# A minibinder against the DNA-binding domain of a bacterial methyltransferase

The surface covered by this binder ran across several helices and two loops of its target, the DNA-binding domain of a bacterial methylated-DNA-[protein]-cysteine S-methyltransferase domain-containing protein. It offered leucines, prolines and phenylalanines, with a few charged residues among them. The binder, 74 residues long, faced it with its third and fourth helices.

The target sequence: MSIESSPVPLNKTARIEAIIALIPAGRVVSYGQVADLAGLPGRARLVGKVLRETDKVLPWHRVLGAAGTISLPKGSPSFAEQTGRLQREGVVVIGGRVRMKEWQWQPDLAELLFLLPF

The starting binder: SVKELFEELLRAFDRGEVDDRYLAEFRERLDRLPFLTRRERRVYKYFFRLAAKAFHRRNYRAARRALLFVIEGI

Computed backbone of the complex, before any changes:
């Protein structure tokens, strides 16, 4: 019996969830980057949908808009919570933005694919 | 379509028909494929390069996983 015989890759939702679960503390990604890593280029809106609908406990605070923006309404409790979580991980947040060049996660994609369940 | 192109590569891979010439021809076909955004072309070429690299290292499981990952995402 082959333990390697699962021929079907994770569906789109599951791969997005798995990738987000792997974002290290103190690193951030954009919605578009998550989609790219999931092999779903152009599906940034799907990433947002998955985060809104998931029943899994994920590091959602590490996912930002393309310019490093917190996409929640400024002044809202959710905005403050995302900011606080990032700051506790050492990420510099200024005016609701994170400098993506400094804080963006840059995984080795070959290593990432090895870690994903199939 | 890009999905069909990757499915051809996977089938050729599973049949043992892939060599360096085949990979070079695939790269050219991917480069000429119409109706891809710049981002799509960059991402799909990156996954192709991962599969080709894995193939050259005789890591056929990793090559196959990269191809399936792309195909199922399209």

Every structure and binding outcome here was predicted by computation, and none was measured. A script chose the replacements, and each mutant was built on and compared with the best design up to that point, which I call the incumbent.

## Where helices 3 and 4 met the target's leucines

Due to Leu50→Ala, in binder helix 3, the predicted interaction was reinforced. The leucine had rested against target Leu109 and Ala110, and in this model the alanine kept only Leu109. Elsewhere, binder Lys53 gained a salt bridge to target Asp108 and binder Arg65 added contacts with target Leu113 and Phe118, while binder Glu72 left target Pro9. Perhaps the smaller side chain let the helices settle differently. This mutant became the incumbent.

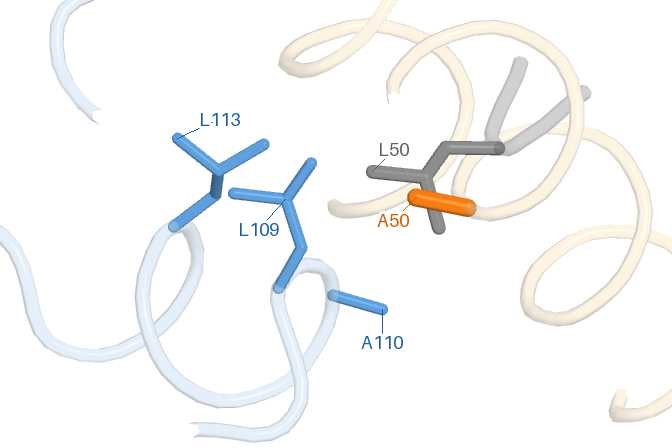
Leu50→Ala beside target Leu109, Ala110 and Leu113, with the old side chain gray, the new one orange and the target residues blue. Throughout, dashed lines are the polar contacts of just the one model drawn; the description keeps to bonds found in a majority of the models.

Following Phe69→Leu/Gly73→Trp, both in helix 4, the target was expected to be bound far worse than by the incumbent. Binder Phe69 had lain against target Arg15, Ala38, Leu113 and Leu116, while Gly73 only skimmed the surface. The mutant could not be placed reliably, so the lost ring, the added bulk or both may have been responsible.

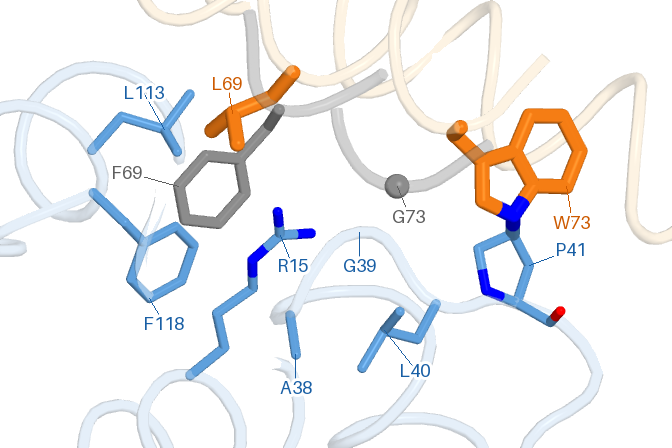
Phe69→Leu/Gly73→Trp near target Arg15, Ala38, Gly39, Leu40 and Leu113.

After Phe47→Arg, in helix 3, the computed affinity for the target was far lower. The ring had covered target Gly39, Leu109 and Leu113, and with arginine no dependable model of the complex emerged. A charge is costly to remove from water, and these nonpolar neighbors probably offered little in return.

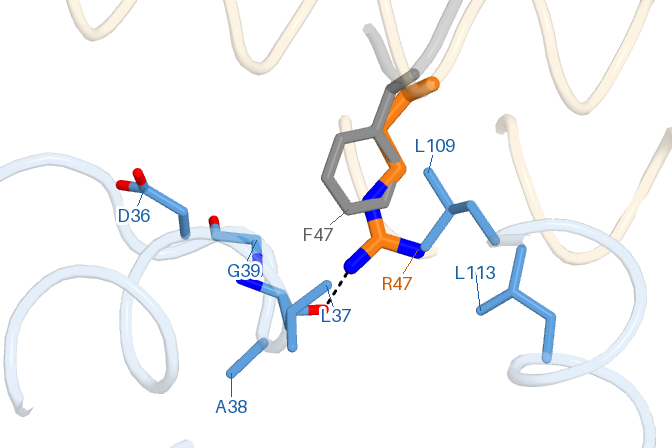
Phe47→Arg with target Gly39, Leu109 and Leu113.

The binder with Arg39→Lys/Ala66→Tyr was predicted to underperform the incumbent by a wide margin. In helix 3, binder Arg39 had formed a salt bridge with target Asp36; in helix 4, binder Ala66 had just grazed target Leu113. The mutant's position on the target was uncertain. Lysine preserved the charge, which made the bulky tyrosine a plausible suspect, but neither replacement was tried alone.

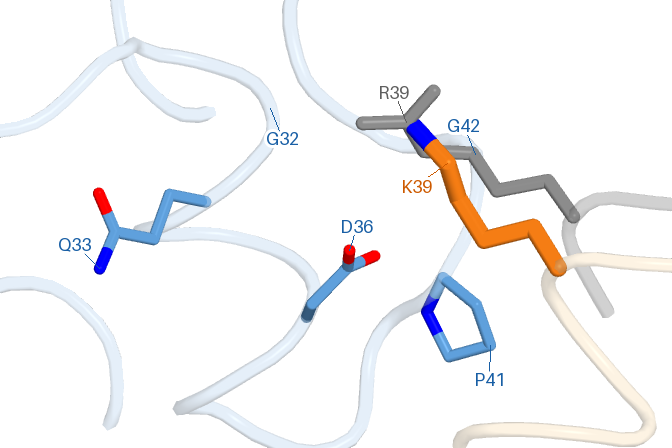
Arg39→Lys near target Gln33, Asp36 and Pro41.

The modelled outcome of Phe47→Val for engagement of the target was a large loss. Of the ring's partners on the target, Gly39, Leu109 and Leu113, valine only brushed Leu109. Binder Phe69 picked up target Gly39, and binder Arg65 stopped packing against target Leu113. Valine was hydrophobic but apparently too short to span the patch.

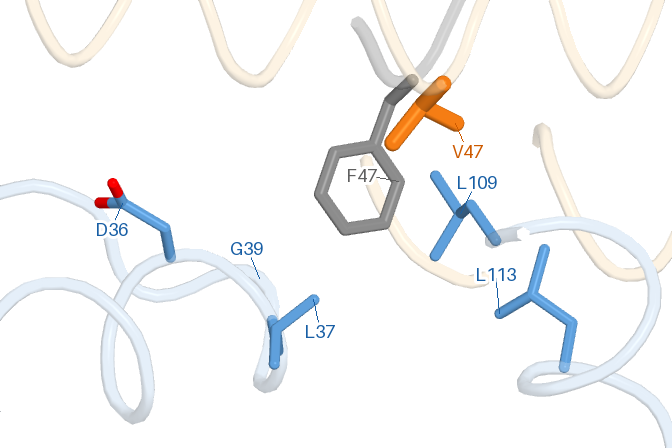
Phe47→Val facing target Leu37, Gly39, Leu109 and Leu113.

## Helix 4 and the target's C-terminal tail

Due to Ala62→Gly/Phe69→Leu, the computed interaction was severely undermined. Binder Leu69 kept the backbone hydrogen bond and packing with target Arg15 and touched Phe118, but lacked the ring's contacts with target Ala38, Leu113 and Leu116. Binder Phe47 also lost target Leu113, and new contacts from binder Lys53 and Asn59 did not compensate. Position 62 stayed marginal to the interface, although glycine can loosen a helix and may have shared the blame.

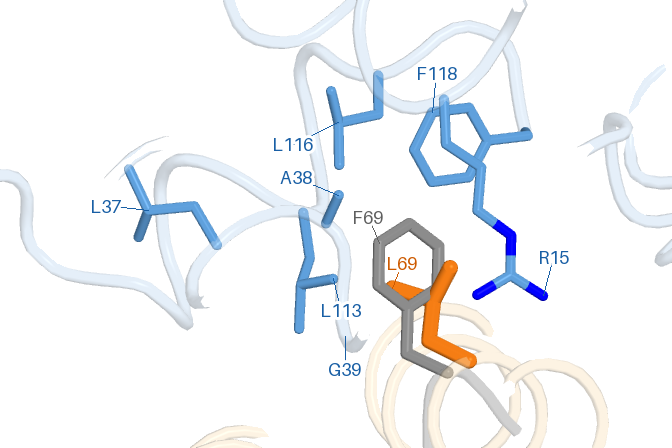
Phe69→Leu among target Arg15, Ala38, Leu113, Leu116 and Phe118.

Following Arg65→Phe, the target was predicted to be bound worse than by the incumbent. The arginine had hydrogen-bonded to the backbone of target Leu113, Phe114 and Phe118 while leaning on Leu113 and Phe118. The phenyl ring made only glancing contact with those two and had no hydrogen-bond donor. Despite its greasy side chains, this stretch of the target seemed to favor a partner for its backbone.

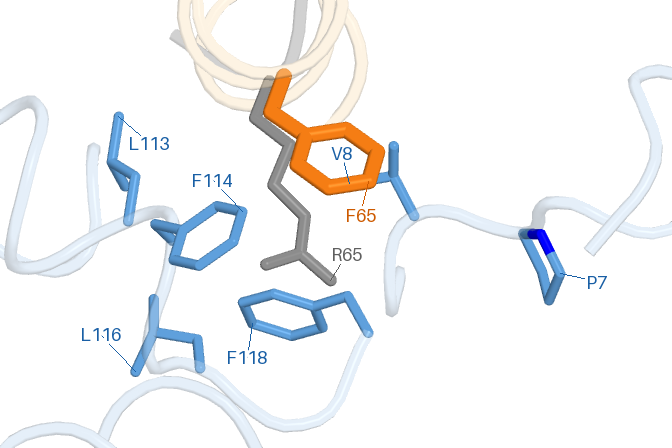
Arg65→Phe alongside target Leu113, Phe114, Leu116 and Phe118.

## Along the target from Pro107 to Phe114

After Tyr46→Arg/Leu68→Val, the predicted affinity for the target was higher. In helix 3, binder Arg46 did what the tyrosine had done, hydrogen-bonding to the backbone of target Pro107 and lying against Leu109. In helix 4, valine gave up the leucine's faint contacts with target Pro7 and Arg15. The contacts did not explain the gain, and neither replacement could be credited alone. Both were carried forward.

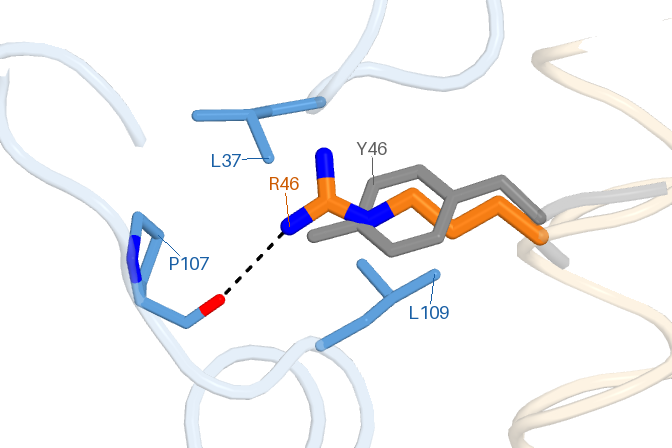
Tyr46→Arg next to target Leu37, Pro107 and Leu109.

The binder with Ala54→Phe was predicted to outbind the incumbent. The alanine, farther along helix 3, had made no lasting contact, whereas the ring reached target Ala110 and Phe114. It probably helped by covering nonpolar surface beyond the reach of a methyl group. This mutant took over as the incumbent.

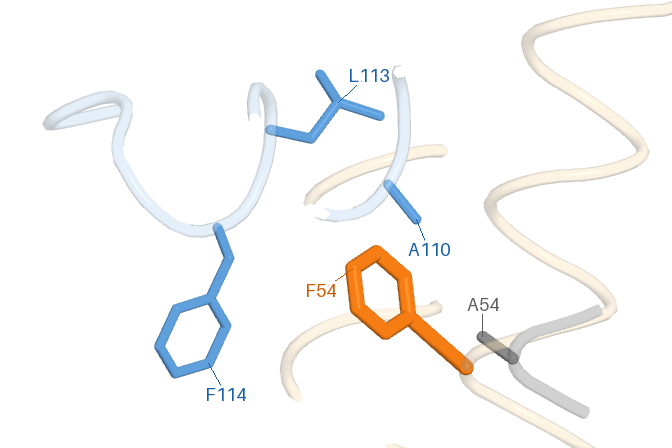
Ala54→Phe opposite target Ala110, Leu113 and Phe114.

## Charged side chains around the rim

The computed outcome of Arg39→Phe/Arg65→Leu for engagement of the target was a heavy loss. Binder Arg39 had been paired with target Asp36, and binder Arg65 with the backbone of target Leu116 and Phe118. Neither new side chain could form such polar bonds, a likely reason for the loss, but there was no trustworthy arrangement of the complex to inspect.

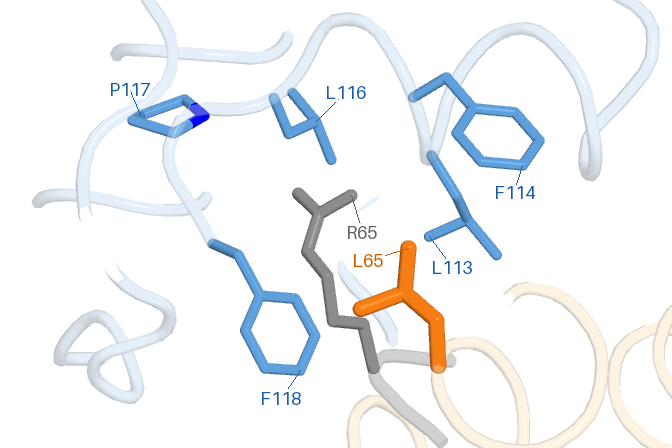
Arg65→Leu near target Leu116, Pro117 and Phe118.

With Glu72→Gly, in helix 4, the modelled interaction was essentially undisturbed. The glutamate had only grazed target Asn11 and Arg15, and glycine still grazed Arg15, so there was seemingly little to lose. Binder Arg65 traded its hydrogen bond to target Phe118 for packing against that residue. The incumbent stayed.

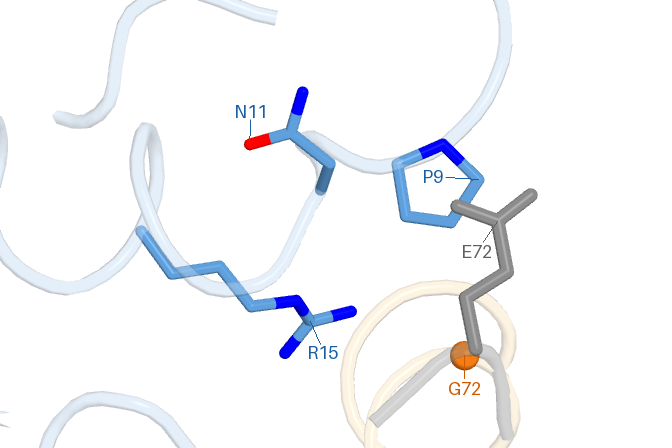
Glu72→Gly beside target Pro9, Asn11 and Arg15.

## The binder's aromatic positions

Following Phe47→Met, the target was expected to be bound about as well as by the incumbent. Methionine lost target Gly39 but still reached both Leu109 and Leu113, which valine had not managed. Binder Arg46 let go of target Pro107 and Leu109. A long, flexible, nonpolar chain could evidently stand in for the ring, though the replacement was not kept.

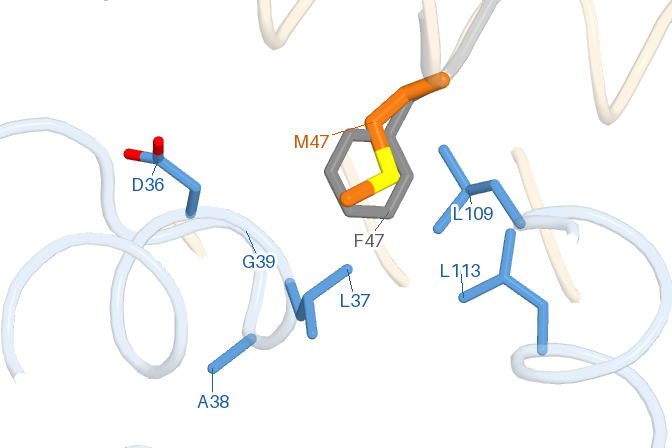
Phe47→Met with target Gly39, Leu109 and Leu113.

After Tyr44→Gly, in helix 3, the modelled affinity for the target was much lower. The tyrosine had rested on target Pro41, and glycine held no stable contact, although binder Ile74 now met that proline. Farther off, binder Phe54 lost target Phe114, and binder Arg65 lost its hydrogen bonds to the tail. Aromatic rings pair well with proline, so both the missing ring and a more flexible helix could have contributed.

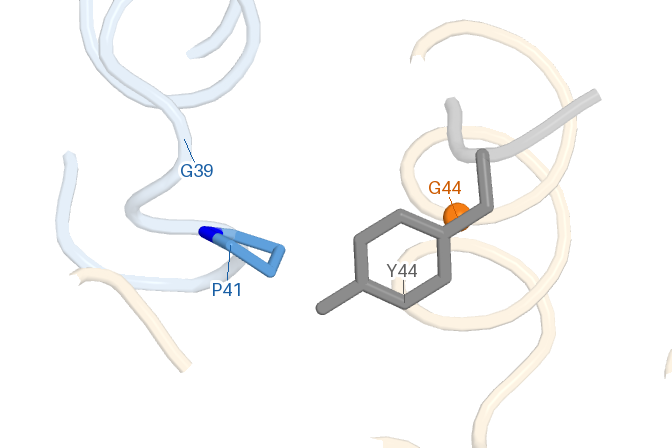
Tyr44→Gly next to target Gly39 and Pro41.

The binder with Phe69→Ile underperformed the incumbent in the predictions. Its backbone hydrogen bond to target Arg15 survived, but of the ring's packing against target Arg15, Ala38, Leu113, Leu116 and Phe118, only Phe118 remained. Extra packing by binder Phe54 and Arg65 did not make up the difference. A compact, branched side chain probably could not bridge these separate parts of the target.

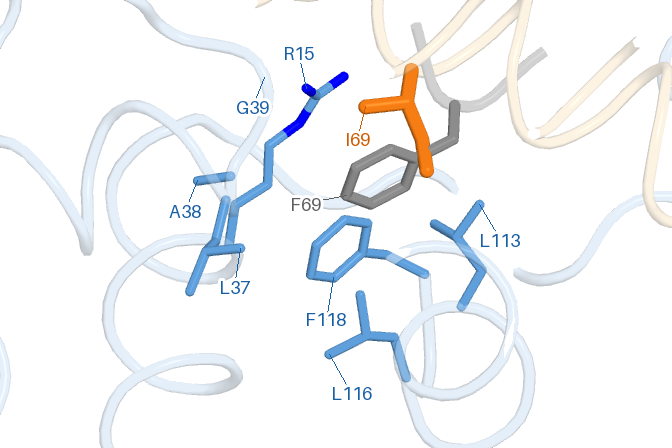
Phe69→Ile among target Arg15, Ala38, Leu113, Leu116 and Phe118.

The predicted outcome of Glu40→Gln/Phe54→Asn, both in helix 3, for engagement of the target was a loss. Binder Gln40 sat against target Pro41 as the glutamate had. Binder Asn54, small and polar, hardly reached target Ala110 and no longer met Phe114. That pointed toward position 54, in keeping with the earlier gain from its ring, though an effect of the lost charge at 40 could not be excluded.

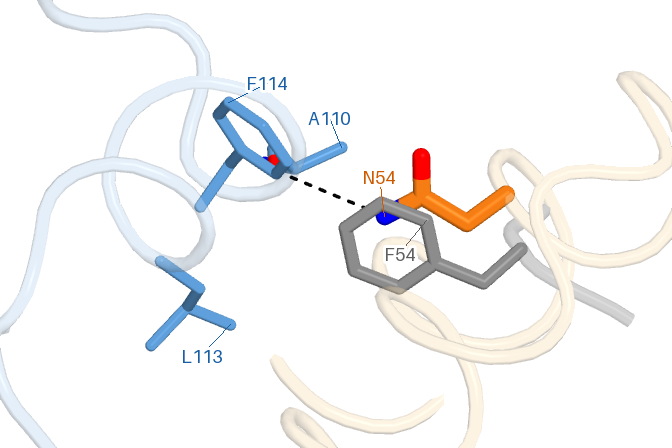
Phe54→Asn opposite target Ala110, Leu113 and Phe114.

Due to Phe47→Val, now made on an incumbent carrying Arg46, Phe54 and Val68, the predicted interaction was again badly undermined. Valine touched target Leu109 but neither Gly39 nor Leu113. Binder Phe69 once more took up target Gly39, and binder Ala50 lost target Leu109. The replacements adopted in between had apparently not eased the need for reach here.

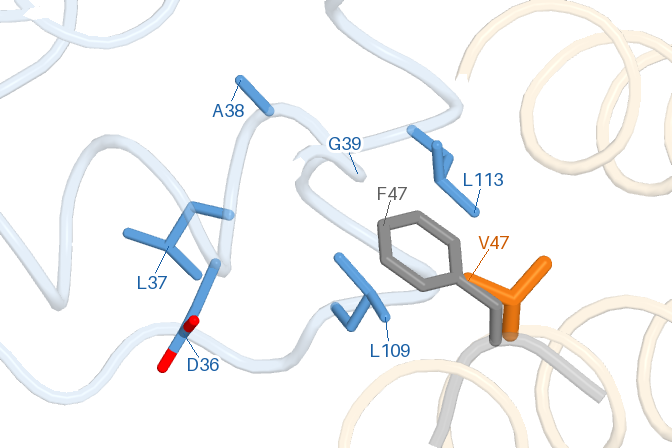
Phe47→Val near target Ala38, Gly39, Leu109 and Leu113.

## Across the target from Asp36 to the tail

Following Arg39→His, the target was expected to be bound roughly as well as by the incumbent. A hydrogen bond to target Asp36 took the place of the arginine's salt bridge and packing, while binder Arg46 lost target Pro107 and Leu109. A polar partner for the aspartate seemed sufficient, even without a salt bridge. The incumbent kept its arginine.

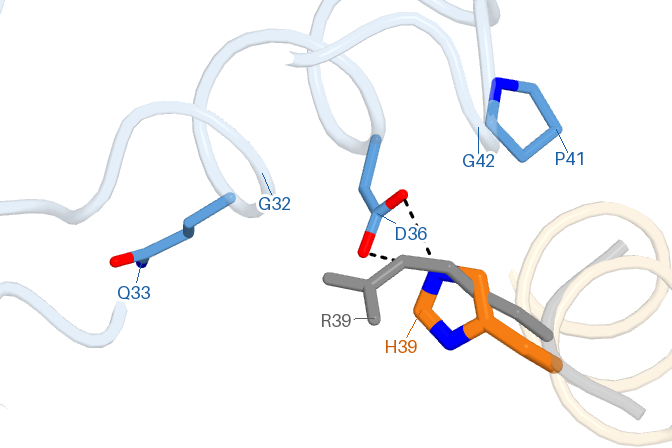
Arg39→His beside target Gln33, Asp36 and Pro41.

After Phe47→Trp, the computed affinity for the target was far lower. Tryptophan kept target Leu109 and Leu113 and lost Gly39, just as methionine had, so those contacts alone did not explain the drop. Binder Phe54 and Arg65 gained packing on target Leu113, but binder Lys53 lost its salt bridge to target Asp108. The larger, rigid ring may have shifted helix 3.

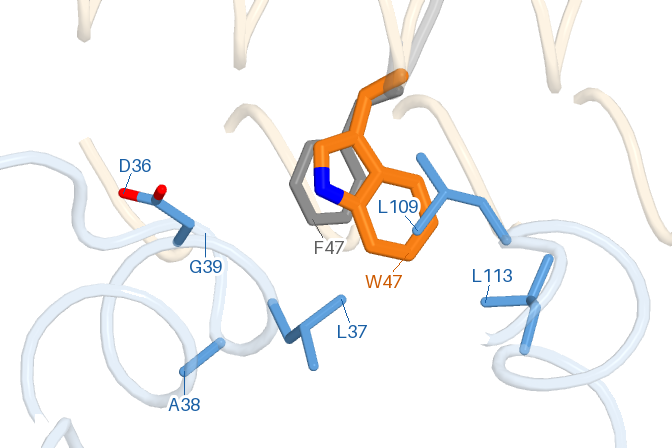
Phe47→Trp facing target Gly39, Leu109 and Leu113.

The binder with Phe35→Gly/Arg65→Lys approximately matched the incumbent in predicted binding. Binder position 35, in a loop, had no persistent contact with the target in either form. Binder Lys65 kept the hydrogen bond to the backbone of target Leu116 and packed against Phe118 instead of bonding to it. Another long, positively charged donor thus appeared acceptable. Neither replacement was adopted.

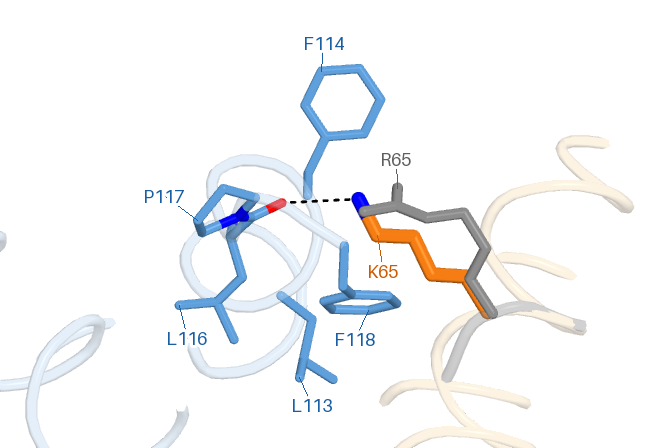
Arg65→Lys alongside target Leu116, Pro117 and Phe118.

## The interface as a whole

The best design overall carried Tyr46→Arg/Leu50→Ala/Ala54→Phe/Leu68→Val. It was predicted to bind far better than the starting binder, and its interface was modelled with confidence.

Its sequence: SVKELFEELLRAFDRGEVDDRYLAEFRERLDRLPFLTRRERRVYKRFFRAAAKFFHRRNYRAARRALVFVIEGI

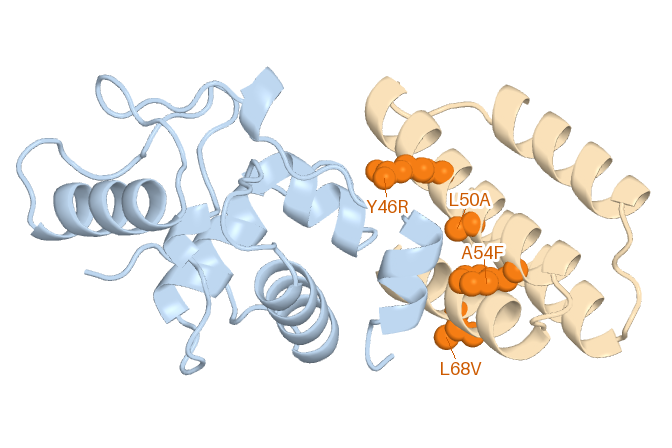
The final complex, with the target pale blue, the binder pale orange and the side chains that differ from the start as orange spheres.

So what did this target want from a binder? The predictions favored a nonpolar center built on binder Phe47, over target Leu109 and Leu113, and binder Phe69, spanning target Arg15, Ala38 and the C-terminal tail. Position 47 needed reach without excess bulk, and methionine served about as well as phenylalanine. Along helix 3, they favored tyrosine at 44 against target Pro41, alanine over leucine at 50, and phenylalanine at 54 against target Ala110 and Phe114.

Around that center, the predictions favored hydrogen-bond donors: arginine or histidine at binder position 39 for target Asp36, and arginine or lysine at 65 for the backbone of the tail. The best model also paired binder Lys53 with target Asp108, although that lysine was never varied, and binder Arg46 with target Pro107, a contact some mutants lost with little predicted cost.

The choices to avoid, by these predictions, were a charged, short or oversized side chain at binder position 47, a smaller aliphatic one at 69, a nonpolar one at 65, and glycine at 44.